# Side-chain replacements in a minibinder against YtxJ

The target was the bacillithiol system redox-active protein YtxJ from Flavobacteriaceae.

Target sequence: MGILKSLFGSSEASKPKNNLNWIALNSIEQLDEIEQKSNSKYQAIFKHSTRCGISSGVLRQFERQEDTGEVDFYLLDLLSFRQISEEITSKFGVMHQSPQLIVLKDGAVVAHGSHYDIMSVKI

Starting binder sequence: DRPFYMMEQIIDAYYILVGPDNEFTRKAYEIYYDLLHSGLSDEEIMEIFLKRMAELYEEWKRENQ

Predicted starting complex, target first:
């Protein structure tokens, strides 16, 4: 009983587990939109593999940050849309890794990180 | 279609073993990328990948002794 109370006691806190408004990245045409929008607002692409423990753990930690409204956050499901990750490499020059965060501003990649280094990327 | 998933799982295992070494991980993903675009069968890809990762790890150990 004590272990179950510990596990569920904190779940009654009203803290949201995901504080970000994810935009699904599911088409190559969105990459042009992201590049254009980066001229006025930071754009962040998170590449996520839903079958990988490291990717899931990093995603959960990443999405707990406060959404200040100063960044557009895109989520790429690598199991469904791997071809988009190949286009990201072609278009923006960052080699694929999983998980990976890529940050764009003014049409250029200004930061990127993979695995647990994602948590150190400044946006 | 299974090789990309399995290769990423193997890279994750080496990431834990080596620690957060960005150069090792970058080289691992270069091997990954080259094999996925090689035209080889899935079985050939996995055989070569495992061998190349073991070689990369032995090189890493020599450089980090």
């Amino acid at each position: 009983m004590g272990i179950l109370k510990s596990l569920f006691g904190s779940s009654e806190a009203s803290k949201p587990k995901n504080n970000l408004n994810w935009i699904a990245l599911n088409s190559i045409e969105q990459l042009d939109e992201i590049e254009q929008k980066s001229n006025s607002k930071y754009q962040a692409i998170f590449k996520h593999s839903t079958r990988c423990g490291i990717s899931s753990g990093v995603l959960r930690q990443f999405e707990r940050q406060e959404d200040t409204g100063e960044v557009d956050f895109y989520l790429l499901d690598l199991l469904s849309f791997r071809q988009i990750s190949e286009e990201i490499t072609s278009k923006f020059g960052v080699m694929h890794q999983s998980p990976q965060l890529i940050v764009l501003k003014d049409g250029a990649v200004v930061a990127h990180g993979s695995h647990y280094d994602i948590m150190s990327v400044k946006i | 279609d299974r090789p990309f998933y399995m290769m990423e799982q193997i890279i994750d295992a080496y990431y834990i073993l080596v620690g957060p070494d960005n150069e090792f991980t970058r080289k691992a993903y270069e091997i990954y990328y080259d094999l996925l675009h090689s035209g080889l069968s899935d079985e050939e890809i996995m055989e070569i990948f495992l061998k190349r990762m073991a070689e990369l790890y032995e090189e890493w150990k020599r450089e980090n002794q």

All structures and binding changes described here were predicted by computation rather than observed in experiments.

## The His96 and Arg51 loops of the target

The starting binder served as the first working design. In the mutant Tyr29→Thr/Tyr32→Glu, two rings on its second helix were replaced. Tyr29 had rested on target His96 and Gln97 and hydrogen-bonded to the Ser98 backbone, while Tyr32 had touched target His96 and hydrogen-bonded to Arg82. Predicted binding was reduced, and the mutant was set aside. It could not be placed reliably on the target. Losing aromatic cover over this loop may have mattered, but the two replacements could not be judged separately here.

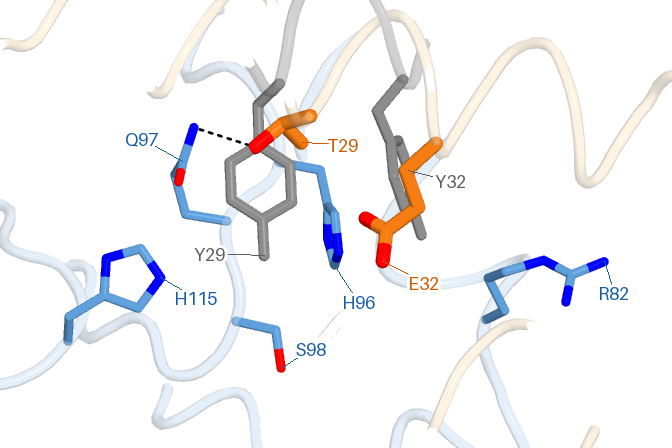
Tyr29→Thr/Tyr32→Glu, with old side chains in gray, new ones in orange, and target Arg82, His96, Gln97, Ser98 and His115 in blue. These views use one predicted model apiece and draw its polar contacts as dashes; some don't hold up in repeat predictions, and the text doesn't count them.

Tyr5→Phe/Gln9→Tyr altered the first helix, where Tyr5 lay against target Arg51 and Gln9 grazed Arg51 and Cys52. Predicted binding was essentially unchanged, so neither replacement was kept. Phe5 touched target Arg51 and Cys52, whereas Tyr9 found no lasting partner. One ring probably just stood in for another at position 5.

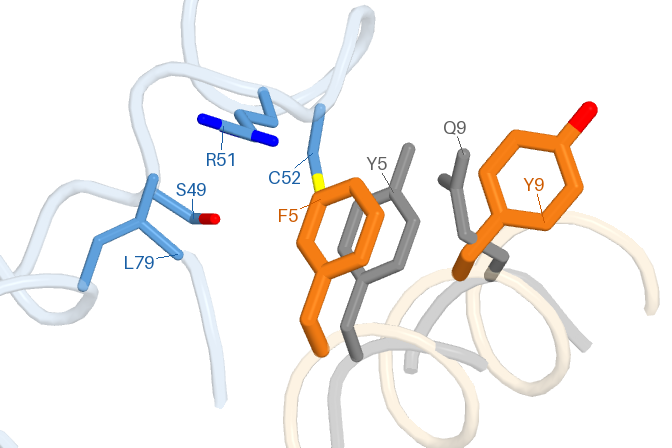
Tyr5→Phe/Gln9→Tyr beside target Ser49, Arg51, Cys52 and Leu79.

Tyr5→Glu/Glu30→Gln replaced the same ring beside target Arg51, along with a glutamate that had no persistent target contact. The modelled interaction got stronger, and this mutant became the working design. Glu5 formed a salt bridge with target Arg51 and touched Leu79, while Gln30 only brushed target Met95. Binder Asp1 also paired with Arg51, and binder Arg2 and Phe4 engaged Leu79, although hydrogen bonds from binder Asn22 and Tyr32 were lost. Placing an acid opposite the positive arginine was a likely benefit, but neither replacement was tested alone.

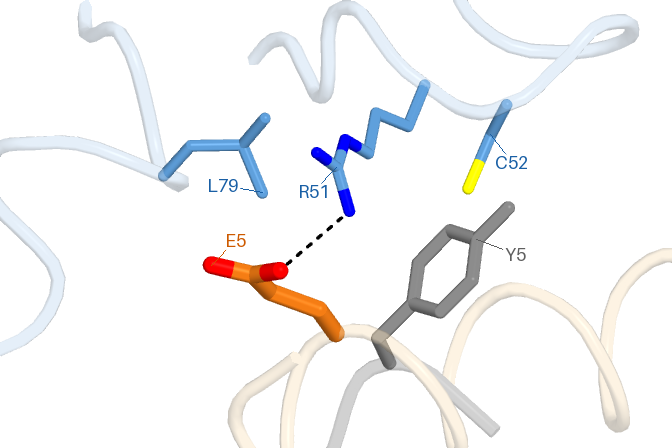
Tyr5→Glu with target Arg51, Cys52 and Leu79.

In Glu8→Ser/Asp12→Gln, two binder acids became neutral. Glu8 had hydrogen-bonded to target His96, and Asp12 had sat against target Ile54. The predicted effect was strongly negative, and the pair was dropped. No dependable bound arrangement emerged. Serine may have been too short to reach the histidine, or glutamine may have fitted poorly at position 12.

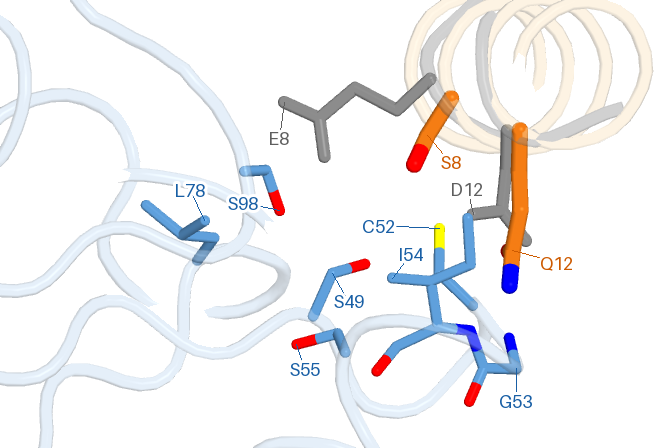
Glu8→Ser/Asp12→Gln laid onto the working design's pose, near target residues including Cys52, Ile54, Leu78 and Ser98.

## Target Leu79 and Arg82

Arg2→Phe removed a binder arginine that hydrogen-bonded to the backbone of target Leu79. This mutant was predicted to bind more weakly, so Arg2 stayed. Phe2 made no sustained target contact, and the binder also lost its Asp1 bridge to target Arg51 and its Phe4 contact with Leu79. A phenyl ring cannot supply arginine's hydrogen bonds, which perhaps loosened the binder's N-terminal end.

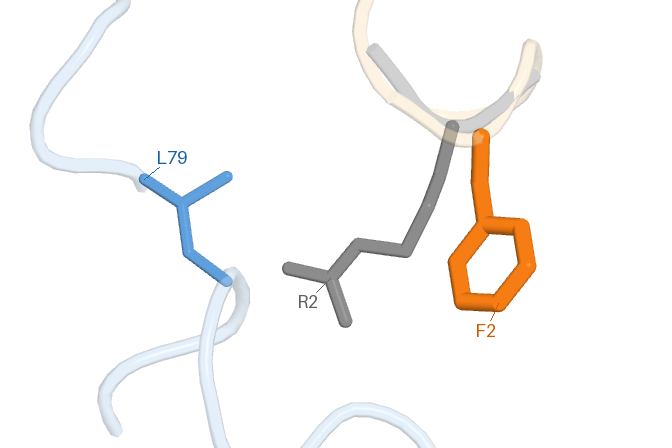
Arg2→Phe next to target Leu79.

Tyr32→Glu was next made alone, replacing a ring that still leaned on target His96. Predicted binding was greatly improved, and the mutant became the working design. Glu32 hardly reached His96, but binder Asp1 switched its salt bridge from target Arg51 to Arg82, binder Phe4 gained target Leu78, and binder Arg2 lost its backbone hydrogen bond. Extra negative charge near Arg82 may have helped, though the contacts did not explain so large a gain. In hindsight, Tyr29→Thr looked the likelier liability in the first mutant, although the background had since changed.

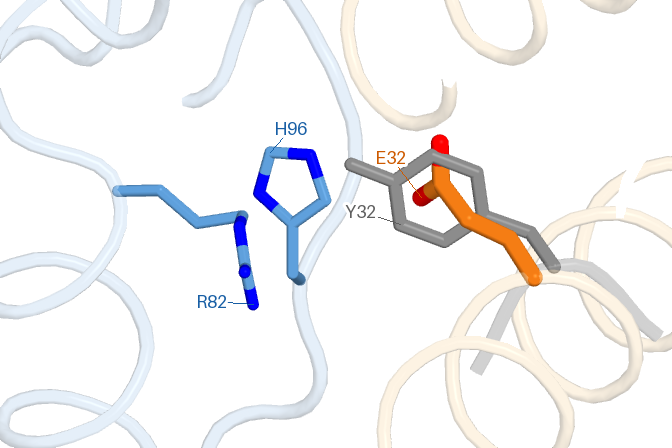
Tyr32→Glu with target Arg82 and His96.

## Target Ile54 and the charged flanks of the site

Asp12→Gln, also made alone, changed the binder residue lying against target Cys52 and Ile54. It was predicted to destabilize the complex severely and was not kept. Gln12 touched the same partners, so contacts offered no explanation; the site may have favored a short, negatively charged side chain. This replacement could have accounted for much of the loss with Glu8→Ser/Asp12→Gln, leaving the importance of Glu8 uncertain.

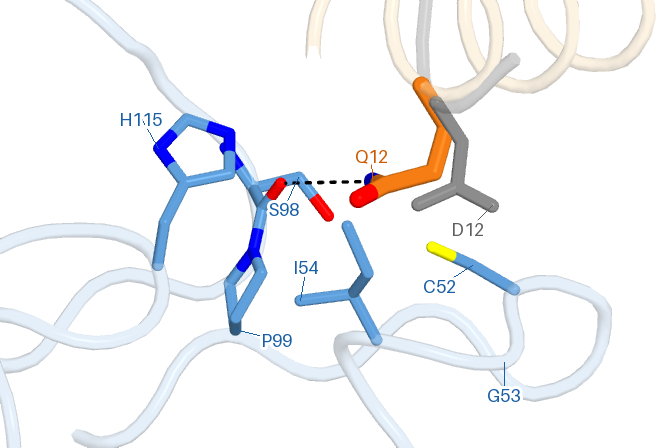
Asp12→Gln among target residues including Cys52, Gly53, Ile54 and Ser98.

Gln9→Lys/Tyr15→Glu replaced a glutamine that skimmed target Arg51 and a tyrosine nestled against target Ile54, His115 and Tyr116. The modelled interaction got much weaker, and the working design stood. The mutant's position on the target was too uncertain to assign contacts. Glutamate probably made a poor substitute for a ring on that nonpolar and aromatic patch, and lysine may have repelled Arg51.

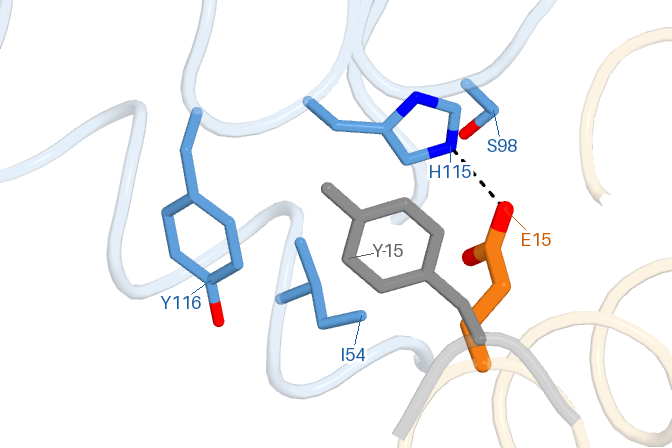
Tyr15→Glu facing target Ile54, Ser98, His115 and Tyr116.

Asp1→Trp/Leu36→Trp changed two binder residues that touched target Arg82, with Asp1 also forming a salt bridge to it. Predicted binding was sharply reduced, and both replacements were discarded. Trp1 had no stable hold on the target. Trp36 kept the Arg82 contact and hydrogen-bonded to target Glu86, which binder His37 now touched too. These additions apparently could not offset the lost charge pair or the extra bulk.

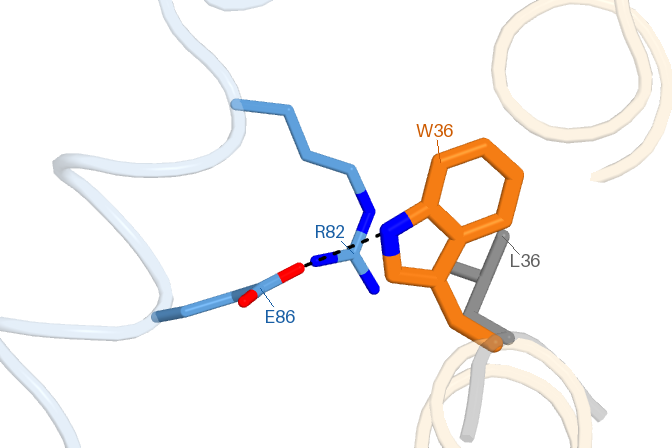
Leu36→Trp beside target Arg82 and Glu86.

Glu5→Asp shortened the binder acid that paired with target Arg51 and touched Leu79. The predicted effect was neutral, and Glu5 was retained. Asp5 preserved both the salt bridge and the Leu79 contact, suggesting that either length could deliver the charge.

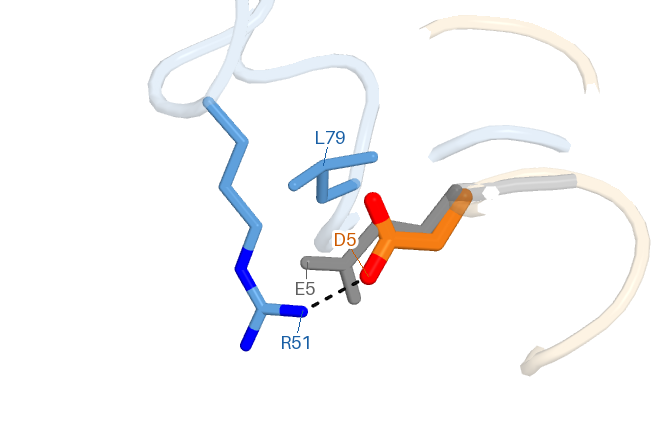
Glu5→Asp with target Arg51 and Leu79.

Gln9→Glu put an acid where the binder had only glancing contact with target Arg51. Predicted binding stayed about the same, so Gln9 remained. Glu9 formed a salt bridge with Arg51, while binder Glu8 lost a hydrogen bond to target Ser98. The two changes may have cancelled, or an arginine already paired with binder Glu5 may have had little more to offer.

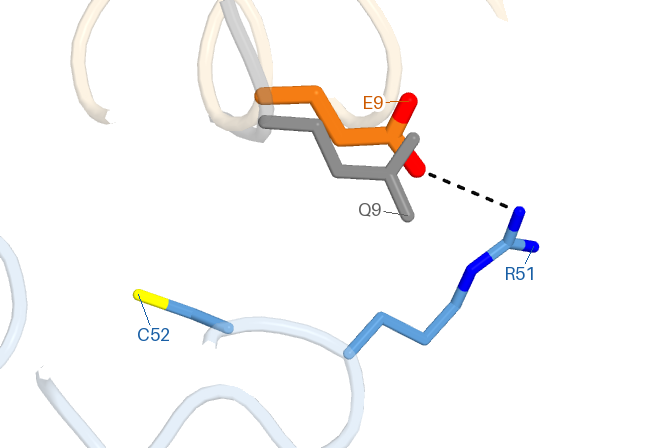
Gln9→Glu near target Arg51 and Cys52.

## Target Met95 and the His115–Asp117 segment

Asn22→Lys/Tyr33→Trp altered the second helix, where Asn22 scarcely reached target Asp117 and Tyr33 rested on target Met95. The mutant was predicted to bind more tightly and became the working design. Lys22 formed a salt bridge with Asp117, Trp33 spread across target Glu86, Thr89 and Met95, and binder His37 gained contact with Glu86. Both the complementary charge and the broader ring were plausible contributors, in unknown proportions.

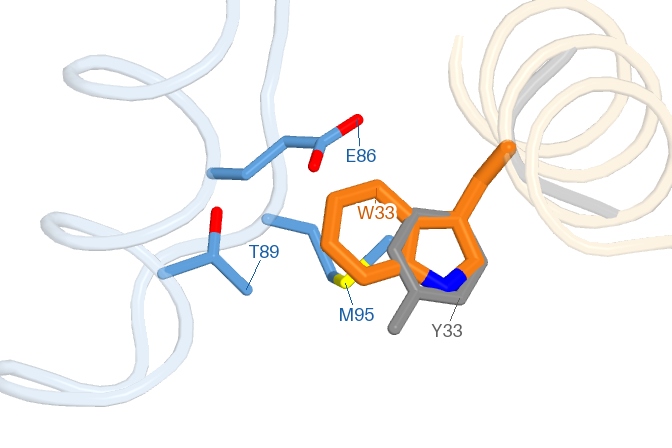
Tyr33→Trp against target Glu86, Thr89 and Met95.

Tyr15→His exchanged the binder ring that covered target Ile54, His115 and Tyr116. The predicted effect was large and negative, so Tyr15 stayed. His15 retained Ile54 and His115 but lost Tyr116. The smaller, more polar ring probably could not span the patch, consistent with the earlier mutant containing Tyr15→Glu.

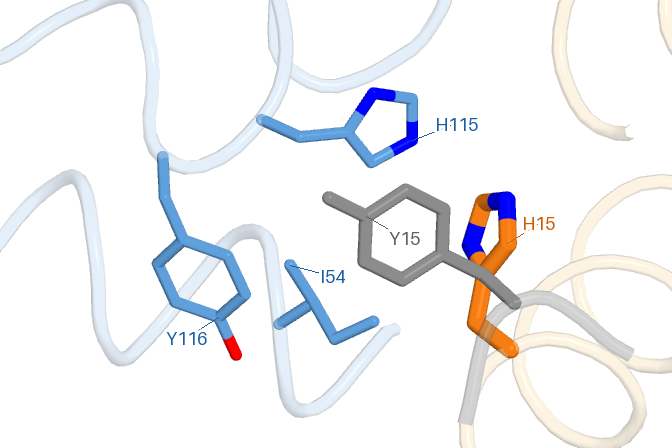
Tyr15→His with target Ile54, His115 and Tyr116.

## Target Cys52 and the surrounding interface

In Asp12→Asn/Trp33→Arg, the old aspartate had touched target Cys52 and Ile54, and the tryptophan had covered target Glu86, Thr89 and Met95. The modelled interaction weakened, and the mutant was set aside. Asn12 kept both partners, but Arg33 merely brushed Thr89 and Met95, and binder His37 lost Glu86. Reduced packing at position 33 was a likely cost, and removing the charge at position 12 may have added to it.

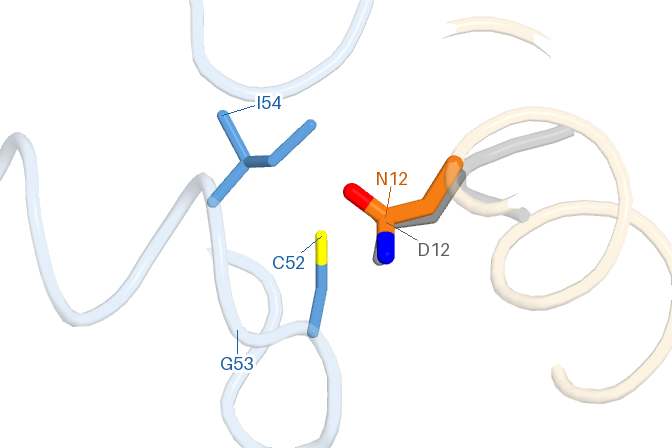
Asp12→Asn beside target Cys52, Gly53 and Ile54.

Glu5→Met/Asp12→Tyr replaced two binder acids, the first engaging target Arg51 and Leu79 and the second target Cys52 and Ile54. This pair was predicted to destabilize the complex greatly and was not carried forward. Met5 kept only Leu79. Tyr12 left Ile54, touched target Ser49, Cys52 and Ser98, and hydrogen-bonded to Ser98. Meanwhile, binder Phe4 lost Leu79 and binder Tyr29 no longer packed against Ser98. The bulky tyrosine may have disturbed its neighbors, compounding the loss of the salt bridge.

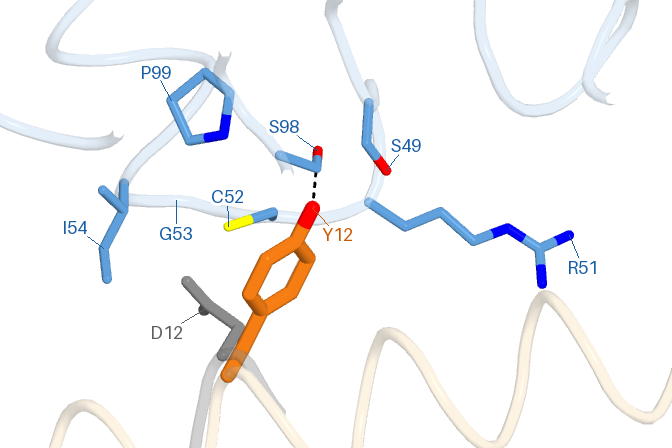
Asp12→Tyr among target residues including Ser49, Cys52, Ile54 and Ser98.

Asp1→Ser/Gln9→Glu changed the binder's salt-bridge partner for target Arg82 and the glutamine grazing target Arg51. Predicted binding was reduced, leaving the working design in place. Ser1 made only faint contact with Arg82, while Glu9 again paired with Arg51. Because Gln9→Glu alone had been neutral in an earlier background, losing Asp1 was the more probable cause.

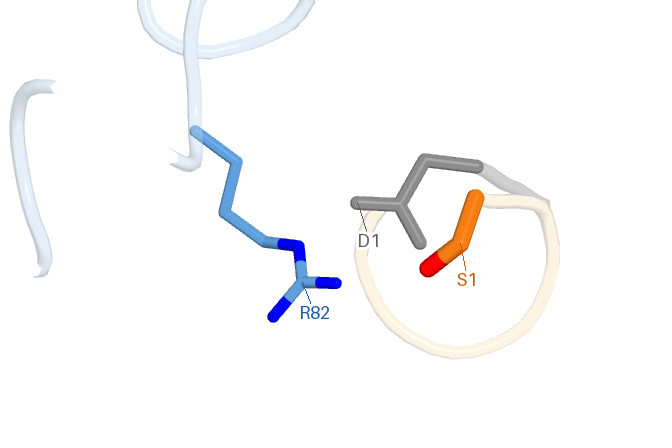
Asp1→Ser next to target Arg82.

Glu5→Asp/Arg26→Met shortened the acid beside target Arg51 and Leu79 and replaced a binder arginine that lightly touched target Gln97. Predicted binding was effectively unchanged, and neither replacement was adopted. Asp5 maintained the salt bridge and packing, and Met26 remained as peripheral as the arginine had been, which probably explained the tolerance.

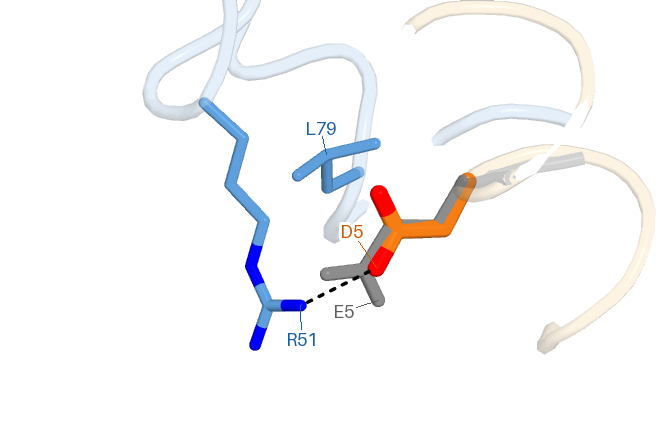
Glu5→Asp alongside target Arg51 and Leu79.

## The interface as a whole

The best design overall carried Tyr5→Glu/Asn22→Lys/Glu30→Gln/Tyr32→Glu/Tyr33→Trp. It was predicted to bind far more tightly than the starting binder, and its interface was modelled with confidence.

Final binder sequence: DRPFEMMEQIIDAYYILVGPDKEFTRKAYQIEWDLLHSGLSDEEIMEIFLKRMAELYEEWKRENQ

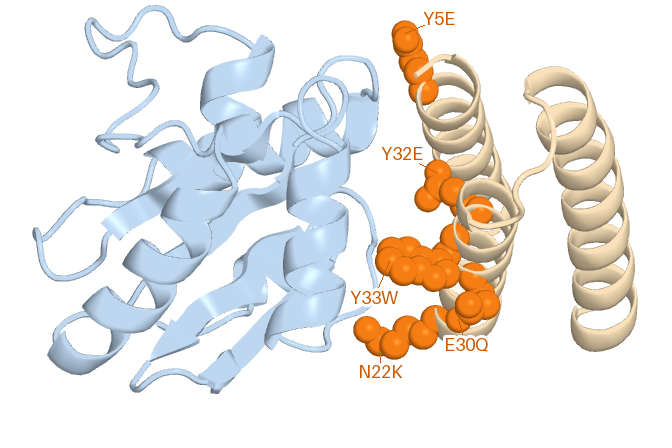
The whole final complex, with the target in pale blue, the binder in pale orange, and side chains that differ from the start as orange spheres.

The predictions favored a binder that matched the target's charges: aspartate at position 1 for target Arg82, and either glutamate or aspartate at position 5 for target Arg51. Lysine at 22, opposite target Asp117, was favored jointly with tryptophan at 33, over target Glu86, Thr89 and Met95. Glutamate was much preferred to tyrosine at 32, despite making little direct contact.

They also favored keeping the short binder Asp12 against target Cys52 and Ile54, and binder Tyr15 across target Ile54, His115 and Tyr116. Binder Glu8 and Tyr29 supplied hydrogen bonds to the target's His96–Ser98 loop, although neither was replaced alone. Binder Phe4, Leu36 and His37 added contacts but were never varied.

The changes to avoid, by these predictions, were longer or uncharged residues at binder position 12, smaller polar residues at 15, phenylalanine at 2, and probably the loss of the acids at 1 and 5 or the rings at 29 and 33. An extra salt bridge to the already paired target Arg51 brought no predicted gain.